A tyrosine on one of the target's helices sits in the middle of this site, with several binder side chains gathered around its ring. The target is an adenine nucleotide alpha hydrolases-like superfamily protein from Pentapetalae, and the design is a 78-residue minibinder. Nothing here is measured: structures and binding effects alike are computational predictions.

Target: MEETKERKIVVAVDESEESMEALSWSLDNLFPYGSNNTLILLYVKPPLPVYSSLDAAGFIVTGDPVAALKKYEYELVESVMARSRTVYQDYESDINIERRVGRGDAKEVICNAVQKLRVDMLVMGTHDYGFFKRALLGSVSEYCAKRVKCPVVIVKKQAQDN

Starting binder: MTEEEIKRLLELGFLRVGYNDMLVYVPKKGGKYLDVFKDGDKYVLERITFENGKFNPKEIFKTPDFEELLEEAKKAIQ

Here is the predicted structure of the unmutated complex.
Amino acid sequence: MEETKERKIVVAVDESEESMEALSWSLDNLFPYGSNNTLILLYVKPPLPVYSSLDAAGFIVTGDPVAALKKYEYELVESVMARSRTVYQDYESDINIERRVGRGDAKEVICNAVQKLRVDMLVMGTHDYGFFKRALLGSVSEYCAKRVKCPVVIVKKQAQDN
Amino acid sequence: MTEEEIKRLLELGFLRVGYNDMLVYVPKKGGKYLDVFKDGDKYVLERITFENGKFNPKEIFKTPDFEELLEEAKKAIQ
Repeated sequence: MEETKERKIVVAVDESEESMEALSWSLDNLFPYGSNNTLILLYVKPPLPVYSSLDAAGFIVTGDPVAALKKYEYELVESVMARSRTVYQDYESDINIERRVGRGDAKEVICNAVQKLRVDMLVMGTHDYGFFKRALLGSVSEYCAKRVKCPVVIVKKQAQDN
Repeated sequence: MTEEEIKRLLELGFLRVGYNDMLVYVPKKGGKYLDVFKDGDKYVLERITFENGKFNPKEIFKTPDFEELLEEAKKAIQ
């Protein structure tokens, strides 16, 4: 029996068009108008590098490298969230949308979020580069499928229909 | 990448990002971001822009030769 309970669906997003297509697919297929479902957008920033005492003692990095990386990360997060908004903005009046930013190993952060938030479905795209570029194909989906108890949907890029 | 290769990129001003095999150059005024990573046995140099708020990576150079990569990175930093 299908109930009227709220369902939580996590869509992992990143810099790629593939993740935006996964988001678009999710909105079209998982959020019928009138549903009480929540979309949770999750972007995972990479872990901050640990500079060894040799790196720092060698004076290889000048200035404030953490500040520089945070500036880059801020631009990435703003870009991803702005792009995501162009995809979901027409749905905002009909569905609950939460935006979350994590940091760390993407496969660990995503799977932990699914468990902690009691997520009913995880949706991911495919892509080549970036934090989700090459490492996410197969390995993250396989890792999460072994660890989480909810459905995992991998949305592949179809031939582009214009 | 080897630790020595990473050190040489750090000396140019690149910074480690996330997983060990990617480095980014964060520009000063007027510059553009660059990243470097290894794709199989080849080094890749990309230029990154945020034009109209959109992350837009473009491959500049790809080579199995680290010294060629370094020379192209130096040119791109200018």

That tyrosine is target Tyr72, and binder Val24, Tyr33 and Phe50 all rest against it. Each round makes mutations in the parent, meaning the best binder so far, and compares the variant with it.

Round 1 is Leu10Val+Gly18Arg. Leu10, in the binder's first helix, grazes target Asp55, Ile60 and Val61, while loop residue Gly18 just reaches target Pro46 and Pro47. The variant is predicted to perform far worse than the parent. It has no reliable bound model, so any explanation is a guess: arginine may crowd the prolines, or valine may suit the helix poorly.

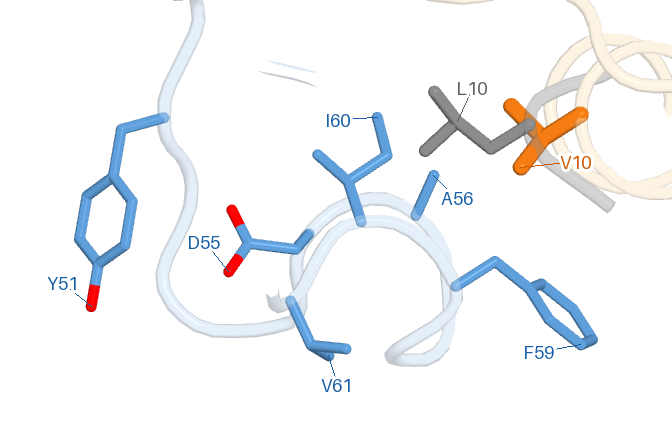
Leu10Val near target Asp55, Ile60 and Val61, with the old side chain gray, the new one orange and target residues blue. In every panel, a dashed line is a polar contact in that particular model; a bond that most other predictions lack is treated as absent in the text.

Round 2, Gly18Met+Tyr33Lys, changes the same glycine along with Tyr33, which lies on the binder's second strand against target Tyr72 and Glu75. The pair is predicted to weaken binding greatly, and the binder's placement becomes uncertain. Losing either the ring or glycine's backbone freedom could be responsible.

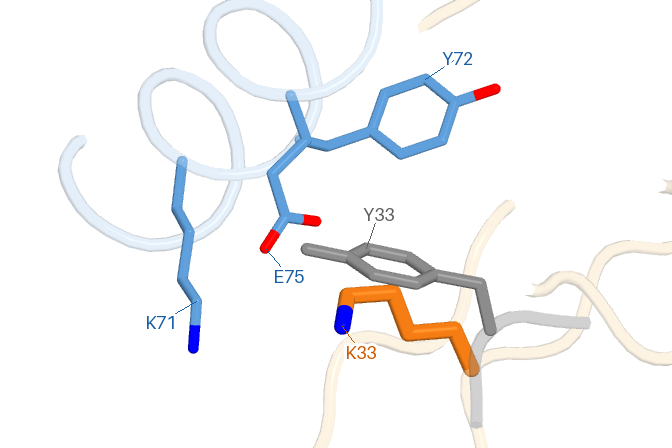
Tyr33Lys beside target Lys71, Tyr72 and Glu75.

Round 3 is Asp39Gln+Glu46Met. Binder Asp39 has no consistent partner, while Glu46, on the third strand, forms a salt bridge with target Lys133. The variant roughly keeps its predicted affinity and is not carried forward. Met46 leans on target Phe131 and the binder shifts: its Val17 trades target Pro46 for Leu69, and its Asp35 and Ile48 engage target Tyr72. These new contacts may offset the lost charge pair.

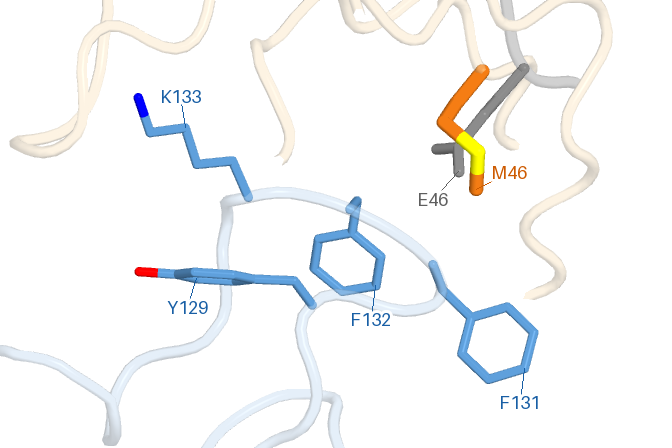
Glu46Met with target Tyr129, Phe131, Phe132 and Lys133.

Round 4 makes Tyr33His alone, replacing a ring that rests on target Tyr72 and Glu75. Against the target, the modelled variant performs far worse than the parent, with no dependable binding position. Histidine is smaller and more polar, so it probably covers this patch of helix poorly.

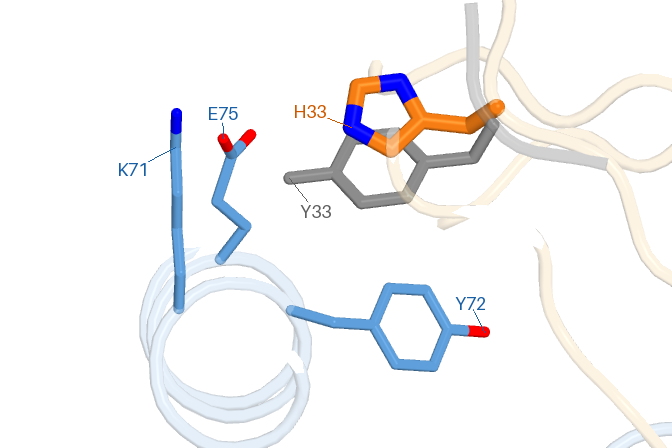
Tyr33His, overlaid on the parent's pose, with target Lys71, Tyr72 and Glu75.

Round 5, Tyr33Ser+Ile48Leu, pairs that position with binder Ile48, a third-strand residue in light contact with target Tyr72. The calculation predicts much weaker binding and gives no trustworthy complex. Serine removes the ring altogether, a plausible cause given round 4, though the leucine's share is unknown.

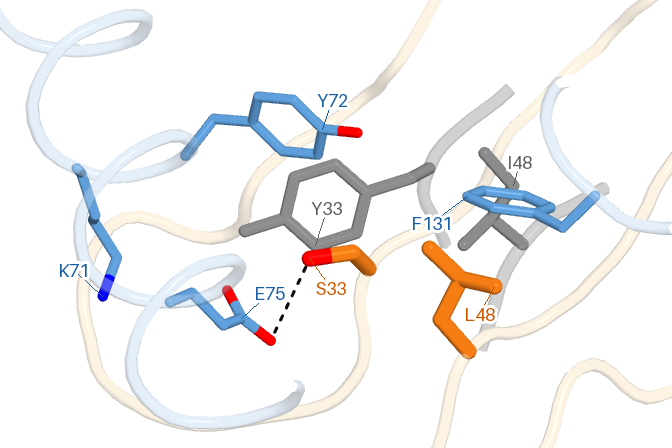
Tyr33Ser+Ile48Leu with target Lys71, Tyr72, Glu75 and Phe131.

Round 6 is Tyr19Asn+Phe55Gln, both in binder loops. Tyr19 skims target Gly104, Asp105 and Ala106. Phe55 sits against target Glu15 and Leu76, and its backbone hydrogen-bonds to target Ser79. The variant loses a great deal of predicted affinity, and its contacts cannot be assigned. Swapping two rings for smaller amides likely leaves less nonpolar surface to bury.

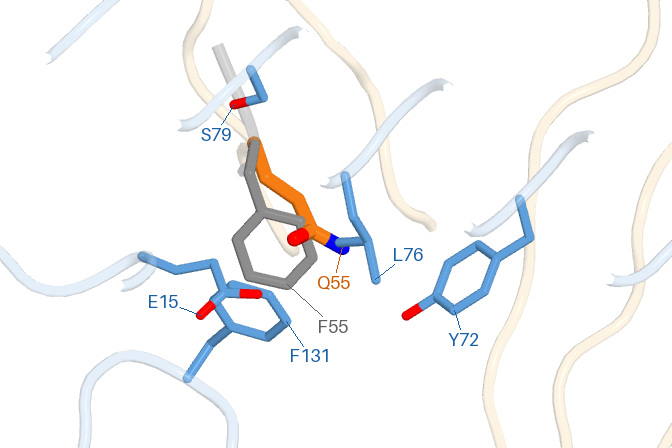
Phe55Gln among target Glu15, Tyr72, Leu76 and Ser79.

Round 7, Phe55Asp, changes only the side chain facing target Glu15 and Leu76. This variant is expected to perform far worse than the parent, and no convincing bound arrangement emerges. Aspartate offers the leucine little to pack against and may be repelled by the glutamate.

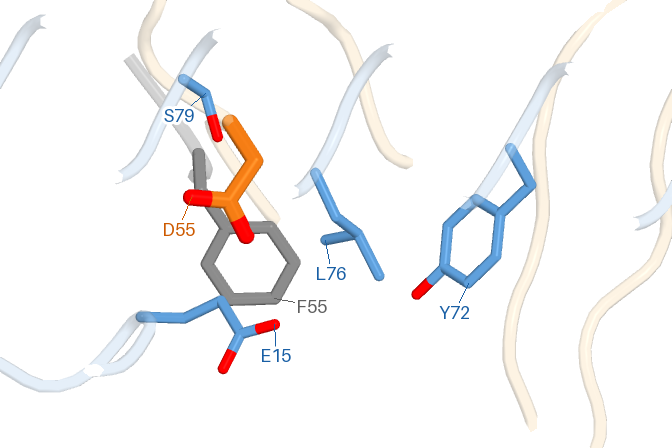
Phe55Asp among target Glu15, Tyr72, Leu76 and Ser79.

Round 8 is Tyr19His+Asp35Leu. Binder Tyr19 brushes the target loop around Gly104, and Asp35, on the second strand, has no lasting target contact. Predicted binding weakens sharply. With no reliable complex and so few original contacts, the interface doesn't explain the drop.

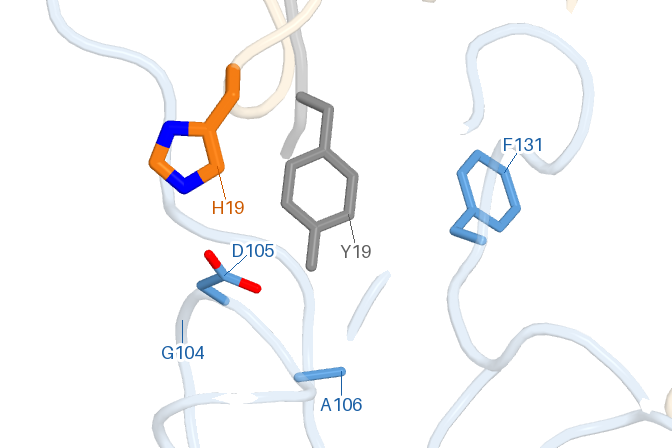
Tyr19His near target Gly104, Asp105, Ala106 and Phe131.

Round 9, Lys7Val, alters a first-helix residue with no regular partner on the target. The variant keeps about the same computed affinity, so the parent stays. Val7 just reaches target Ala56, while binder Val17 slips off target Pro46. Position 7 seems peripheral enough to tolerate the swap.

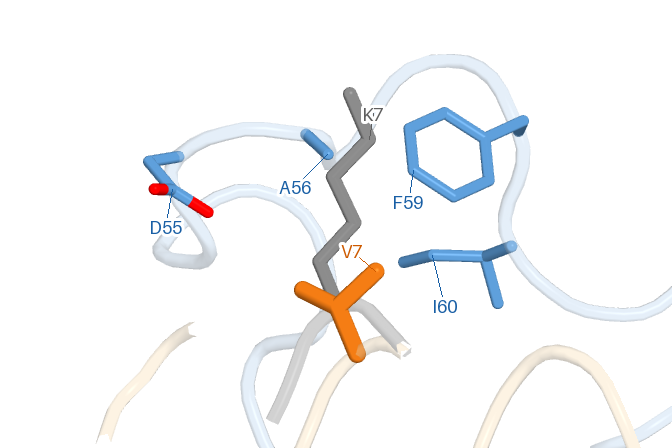
Lys7Val near target Asp55, Ala56, Phe59 and Ile60.

Round 10 is Phe37Ile+Ile48Trp. Phe37, on the binder's second strand, makes no persistent contact, and Ile48 grazes target Tyr72. In the model, the variant performs far worse than the parent and cannot be placed with confidence. Tryptophan may be too bulky here, or Phe37 may support the binder's own fold.

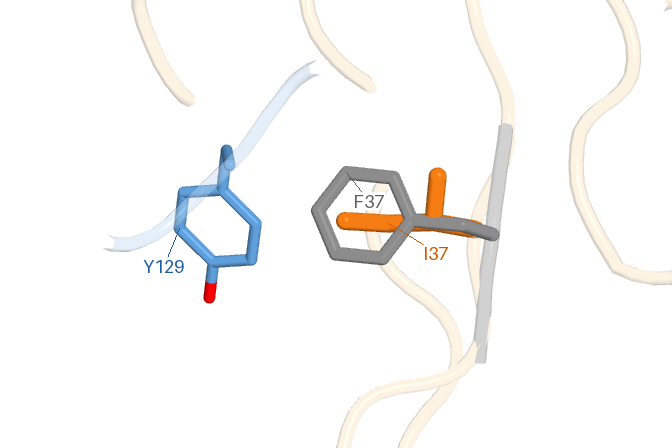
Phe37Ile, overlaid on the parent's pose, with target Tyr129.

Round 11 is Glu11Lys+Leu15Lys. Helix residue Glu11 lightly touches target Ile60, while loop residue Leu15 nestles against target Pro65 and Leu69. The mutations are predicted to weaken binding severely, leaving no credible docked structure. Burying a charge against those nonpolar residues would be costly, although the charge reversal at binder position 11 could also contribute.

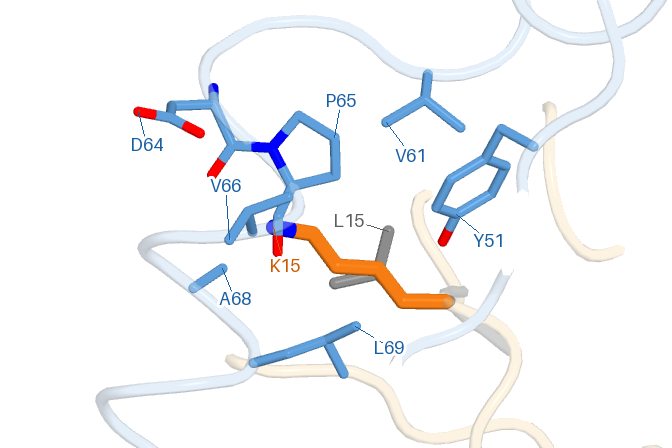
Leu15Lys, overlaid on the parent's pose, with target Val61, Pro65, Ala68 and Leu69.

Round 12, Tyr33Phe, removes just the hydroxyl from the ring lying on target Tyr72 and Glu75. The variant loses much of its predicted affinity, and its position on the target is unresolved. An aromatic ring alone is apparently insufficient. The parent shows no hydrogen bond from that hydroxyl to the target, so the contacts leave its role unexplained.

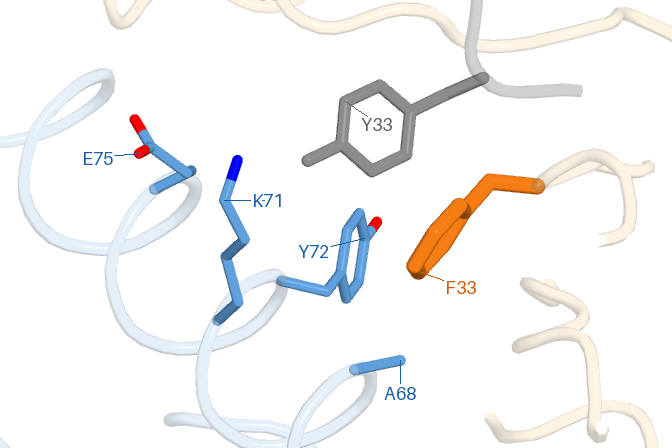
Tyr33Phe beside target Ala68, Lys71, Tyr72 and Glu75.

Round 13 is Phe50Leu. From a binder loop, Phe50 spans target Tyr72, Glu75, Leu76 and Ser79 along one helix face. The variant's computed performance is far below the parent's, with no well-defined complex. Leucine is hydrophobic too, but probably cannot stand in for a broad, flat ring.

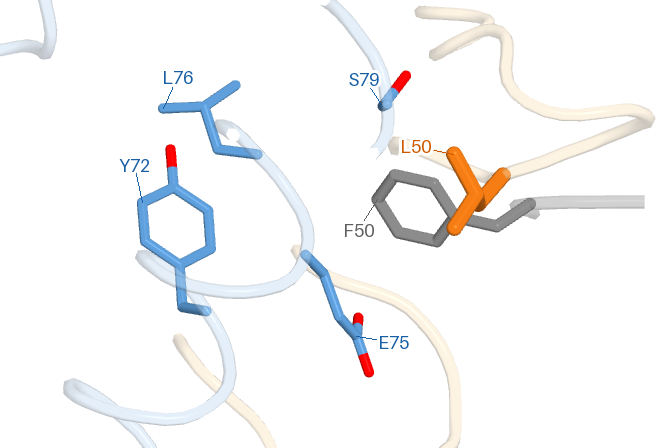
Phe50Leu against target Tyr72, Glu75, Leu76 and Ser79.

Round 14, Phe50Met, puts a flexible side chain in place of the same ring on that helix face. Binding is predicted to be much weaker, and the bound geometry is uncertain. Together with the leucine result, this suggests that shape matters here as well as greasiness.

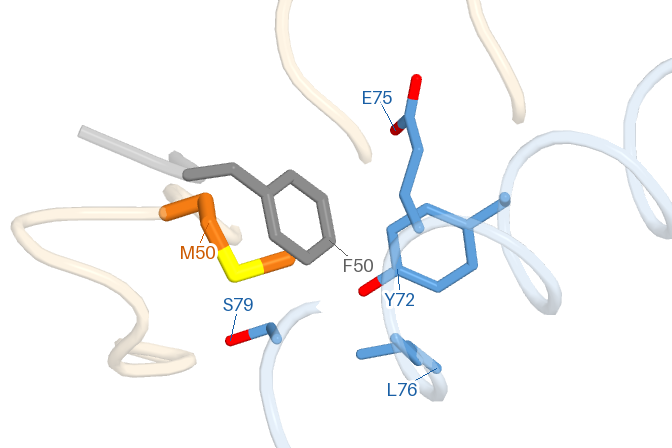
Phe50Met against target Tyr72, Glu75, Leu76 and Ser79.

Round 15 is Leu15Val+Val17Tyr, both in one binder loop. Leu15 rests on target Pro65 and Leu69, and Val17 on target Pro46. The variant gains a great deal of predicted affinity and becomes the parent. Val15 keeps both partners. Tyr17 retains target Pro46, extends to Leu69, Tyr72 and Glu73, and hydrogen-bonds to that glutamate, while binder Ile48 settles onto target Tyr72. The long ring plausibly fills a gap between the target's loop and helix, with its polar tip satisfied, though this round alone cannot separate the mutations.

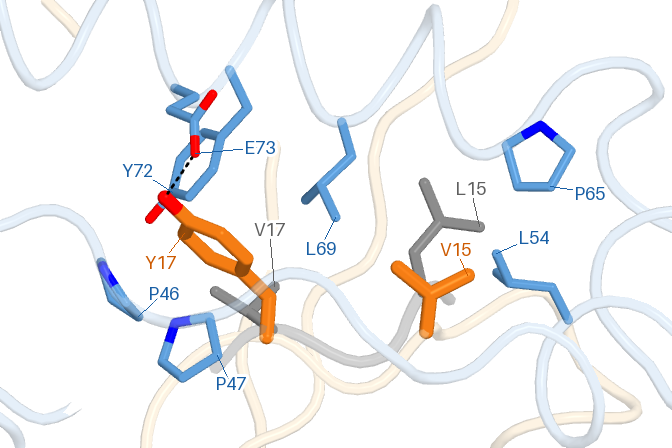
Leu15Val+Val17Tyr with target Pro46, Pro65, Leu69, Tyr72 and Glu73.

Round 16 applies Glu46Ser+Phe50Lys to this new parent, where Glu46 pairs with target Lys133 and Phe50 covers the target helix from Tyr72 to Ser79. The variant is predicted to perform worse than the parent and is dropped. Neither new side chain holds a steady contact. Binder Phe55 moves from target Glu15 to Tyr72, and binder Asp39 loses a salt bridge to target Arg134. Binder Arg16 and Lys54 pick up target Pro49 and Arg83 respectively, evidently without making up the difference. Rounds 13 and 14 make the missing ring the likelier cause.

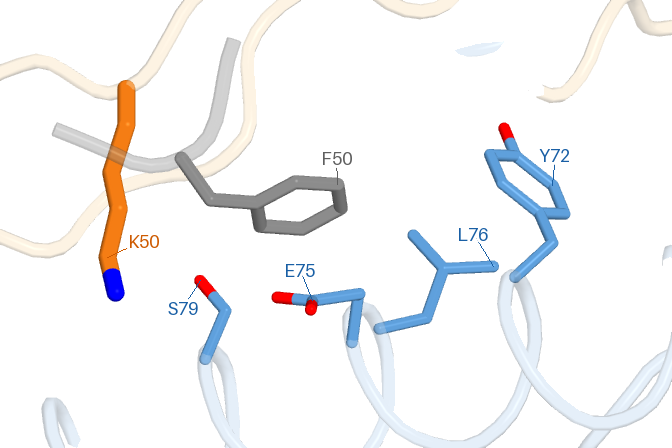
Phe50Lys with target Tyr72, Glu75, Leu76 and Ser79.

Round 17 is Asp35Arg+Glu46Tyr. Both acids sit on binder strands near target Lys133, with Asp35 grazing it and Glu46 forming the salt bridge. The pair is predicted to strengthen binding, and this variant takes over as parent. Arg35 lies against target Tyr72, Tyr46 brushes target Phe132, and the backbone of binder Gly13 gains a hydrogen bond to target Thr62. Arginine's flat, charged tip suits aromatic rings, and such packing may outweigh the salt bridge, but neither mutation is tested alone.

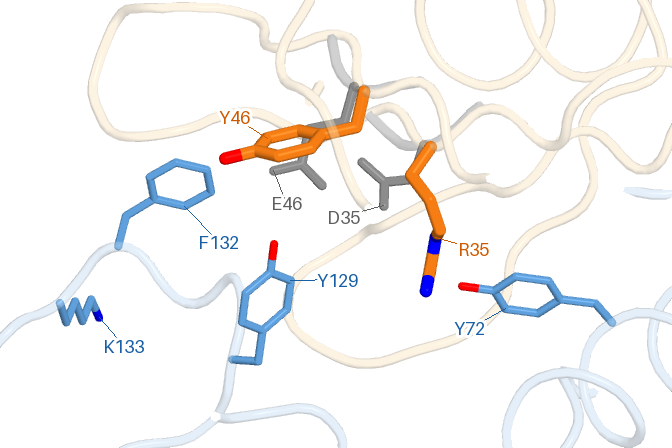
Asp35Arg+Glu46Tyr with target Tyr72, Tyr129, Phe132 and Lys133.

Round 18, Val15Leu, returns to the starting residue at a position where valine now touches target Thr62 and Leu69. The variant gains predicted affinity and is kept. Leu15 holds those partners and adds target Gly58, Phe59 and Pro65. Its longer reach seems to fill this patch better, even though binder Lys7 leaves target Leu54 and the backbone hydrogen bonds from binder Gly13 and Phe55 disappear. This also suggests that Tyr17 drives the gain in round 15.

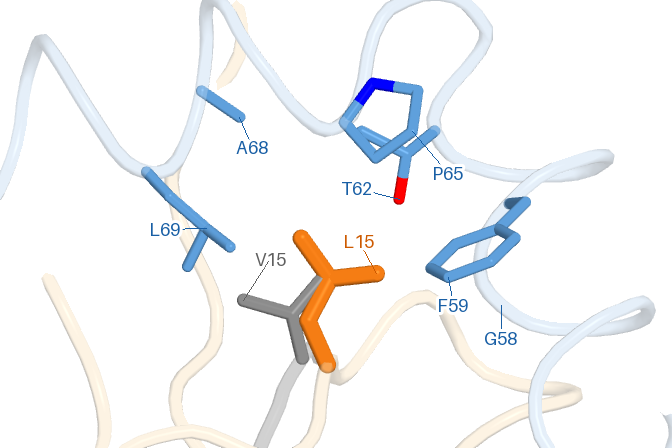
Val15Leu among target Gly58, Phe59, Thr62, Pro65 and Leu69.

The best design overall is the starting binder with Val17Tyr+Asp35Arg+Glu46Tyr. It is predicted to bind far better than the start, and its interface is modelled with confidence.

Final binder: MTEEEIKRLLELGFLRYGYNDMLVYVPKKGGKYLRVFKDGDKYVLYRITFENGKFNPKEIFKTPDFEELLEEAKKAIQ

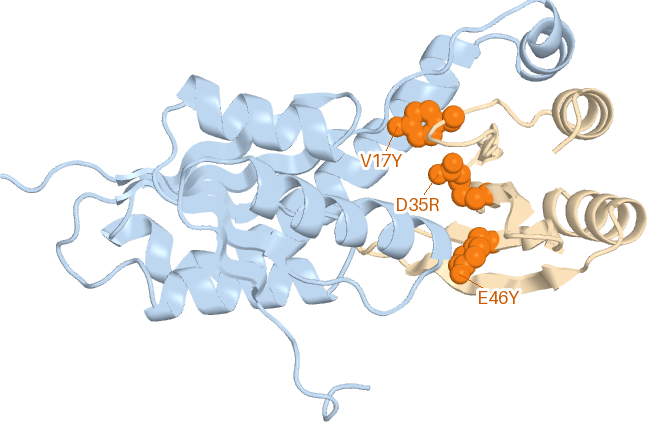
The whole final complex, with the target pale blue, the binder pale orange and side chains that differ from the start as orange spheres.

For this target, the predictions favor a binder that surrounds Tyr72 and covers its helix with rings. That means tyrosine at binder position 17, reaching from target Pro46 to a hydrogen bond with Glu73, and tyrosine at 33, where even phenylalanine falls short. Phenylalanines at binder positions 50 and 55 cover the area around target Leu76. Binder Val24, Ile48 and Arg35 complete the packing on target Tyr72, with the arginine also hydrogen-bonding to it. At binder position 15, leucine is preferred to valine for the patch around target Phe59, Pro65 and Leu69.

Around that core, the final model has binder Arg16 in a salt bridge with target Asp55, and binder Tyr19 hydrogen-bonding to the target backbone at Gly104 and Ala106. Binder Met22, Phe37 and Tyr46 gather on target Phe132. None of these outer contacts is tested in isolation, and the salt bridge to target Lys133 appears dispensable. The predictions argue most clearly against replacing binder Tyr33, trading the ring at 50 for a nonaromatic chain, or putting an acid at 55 beside target Glu15.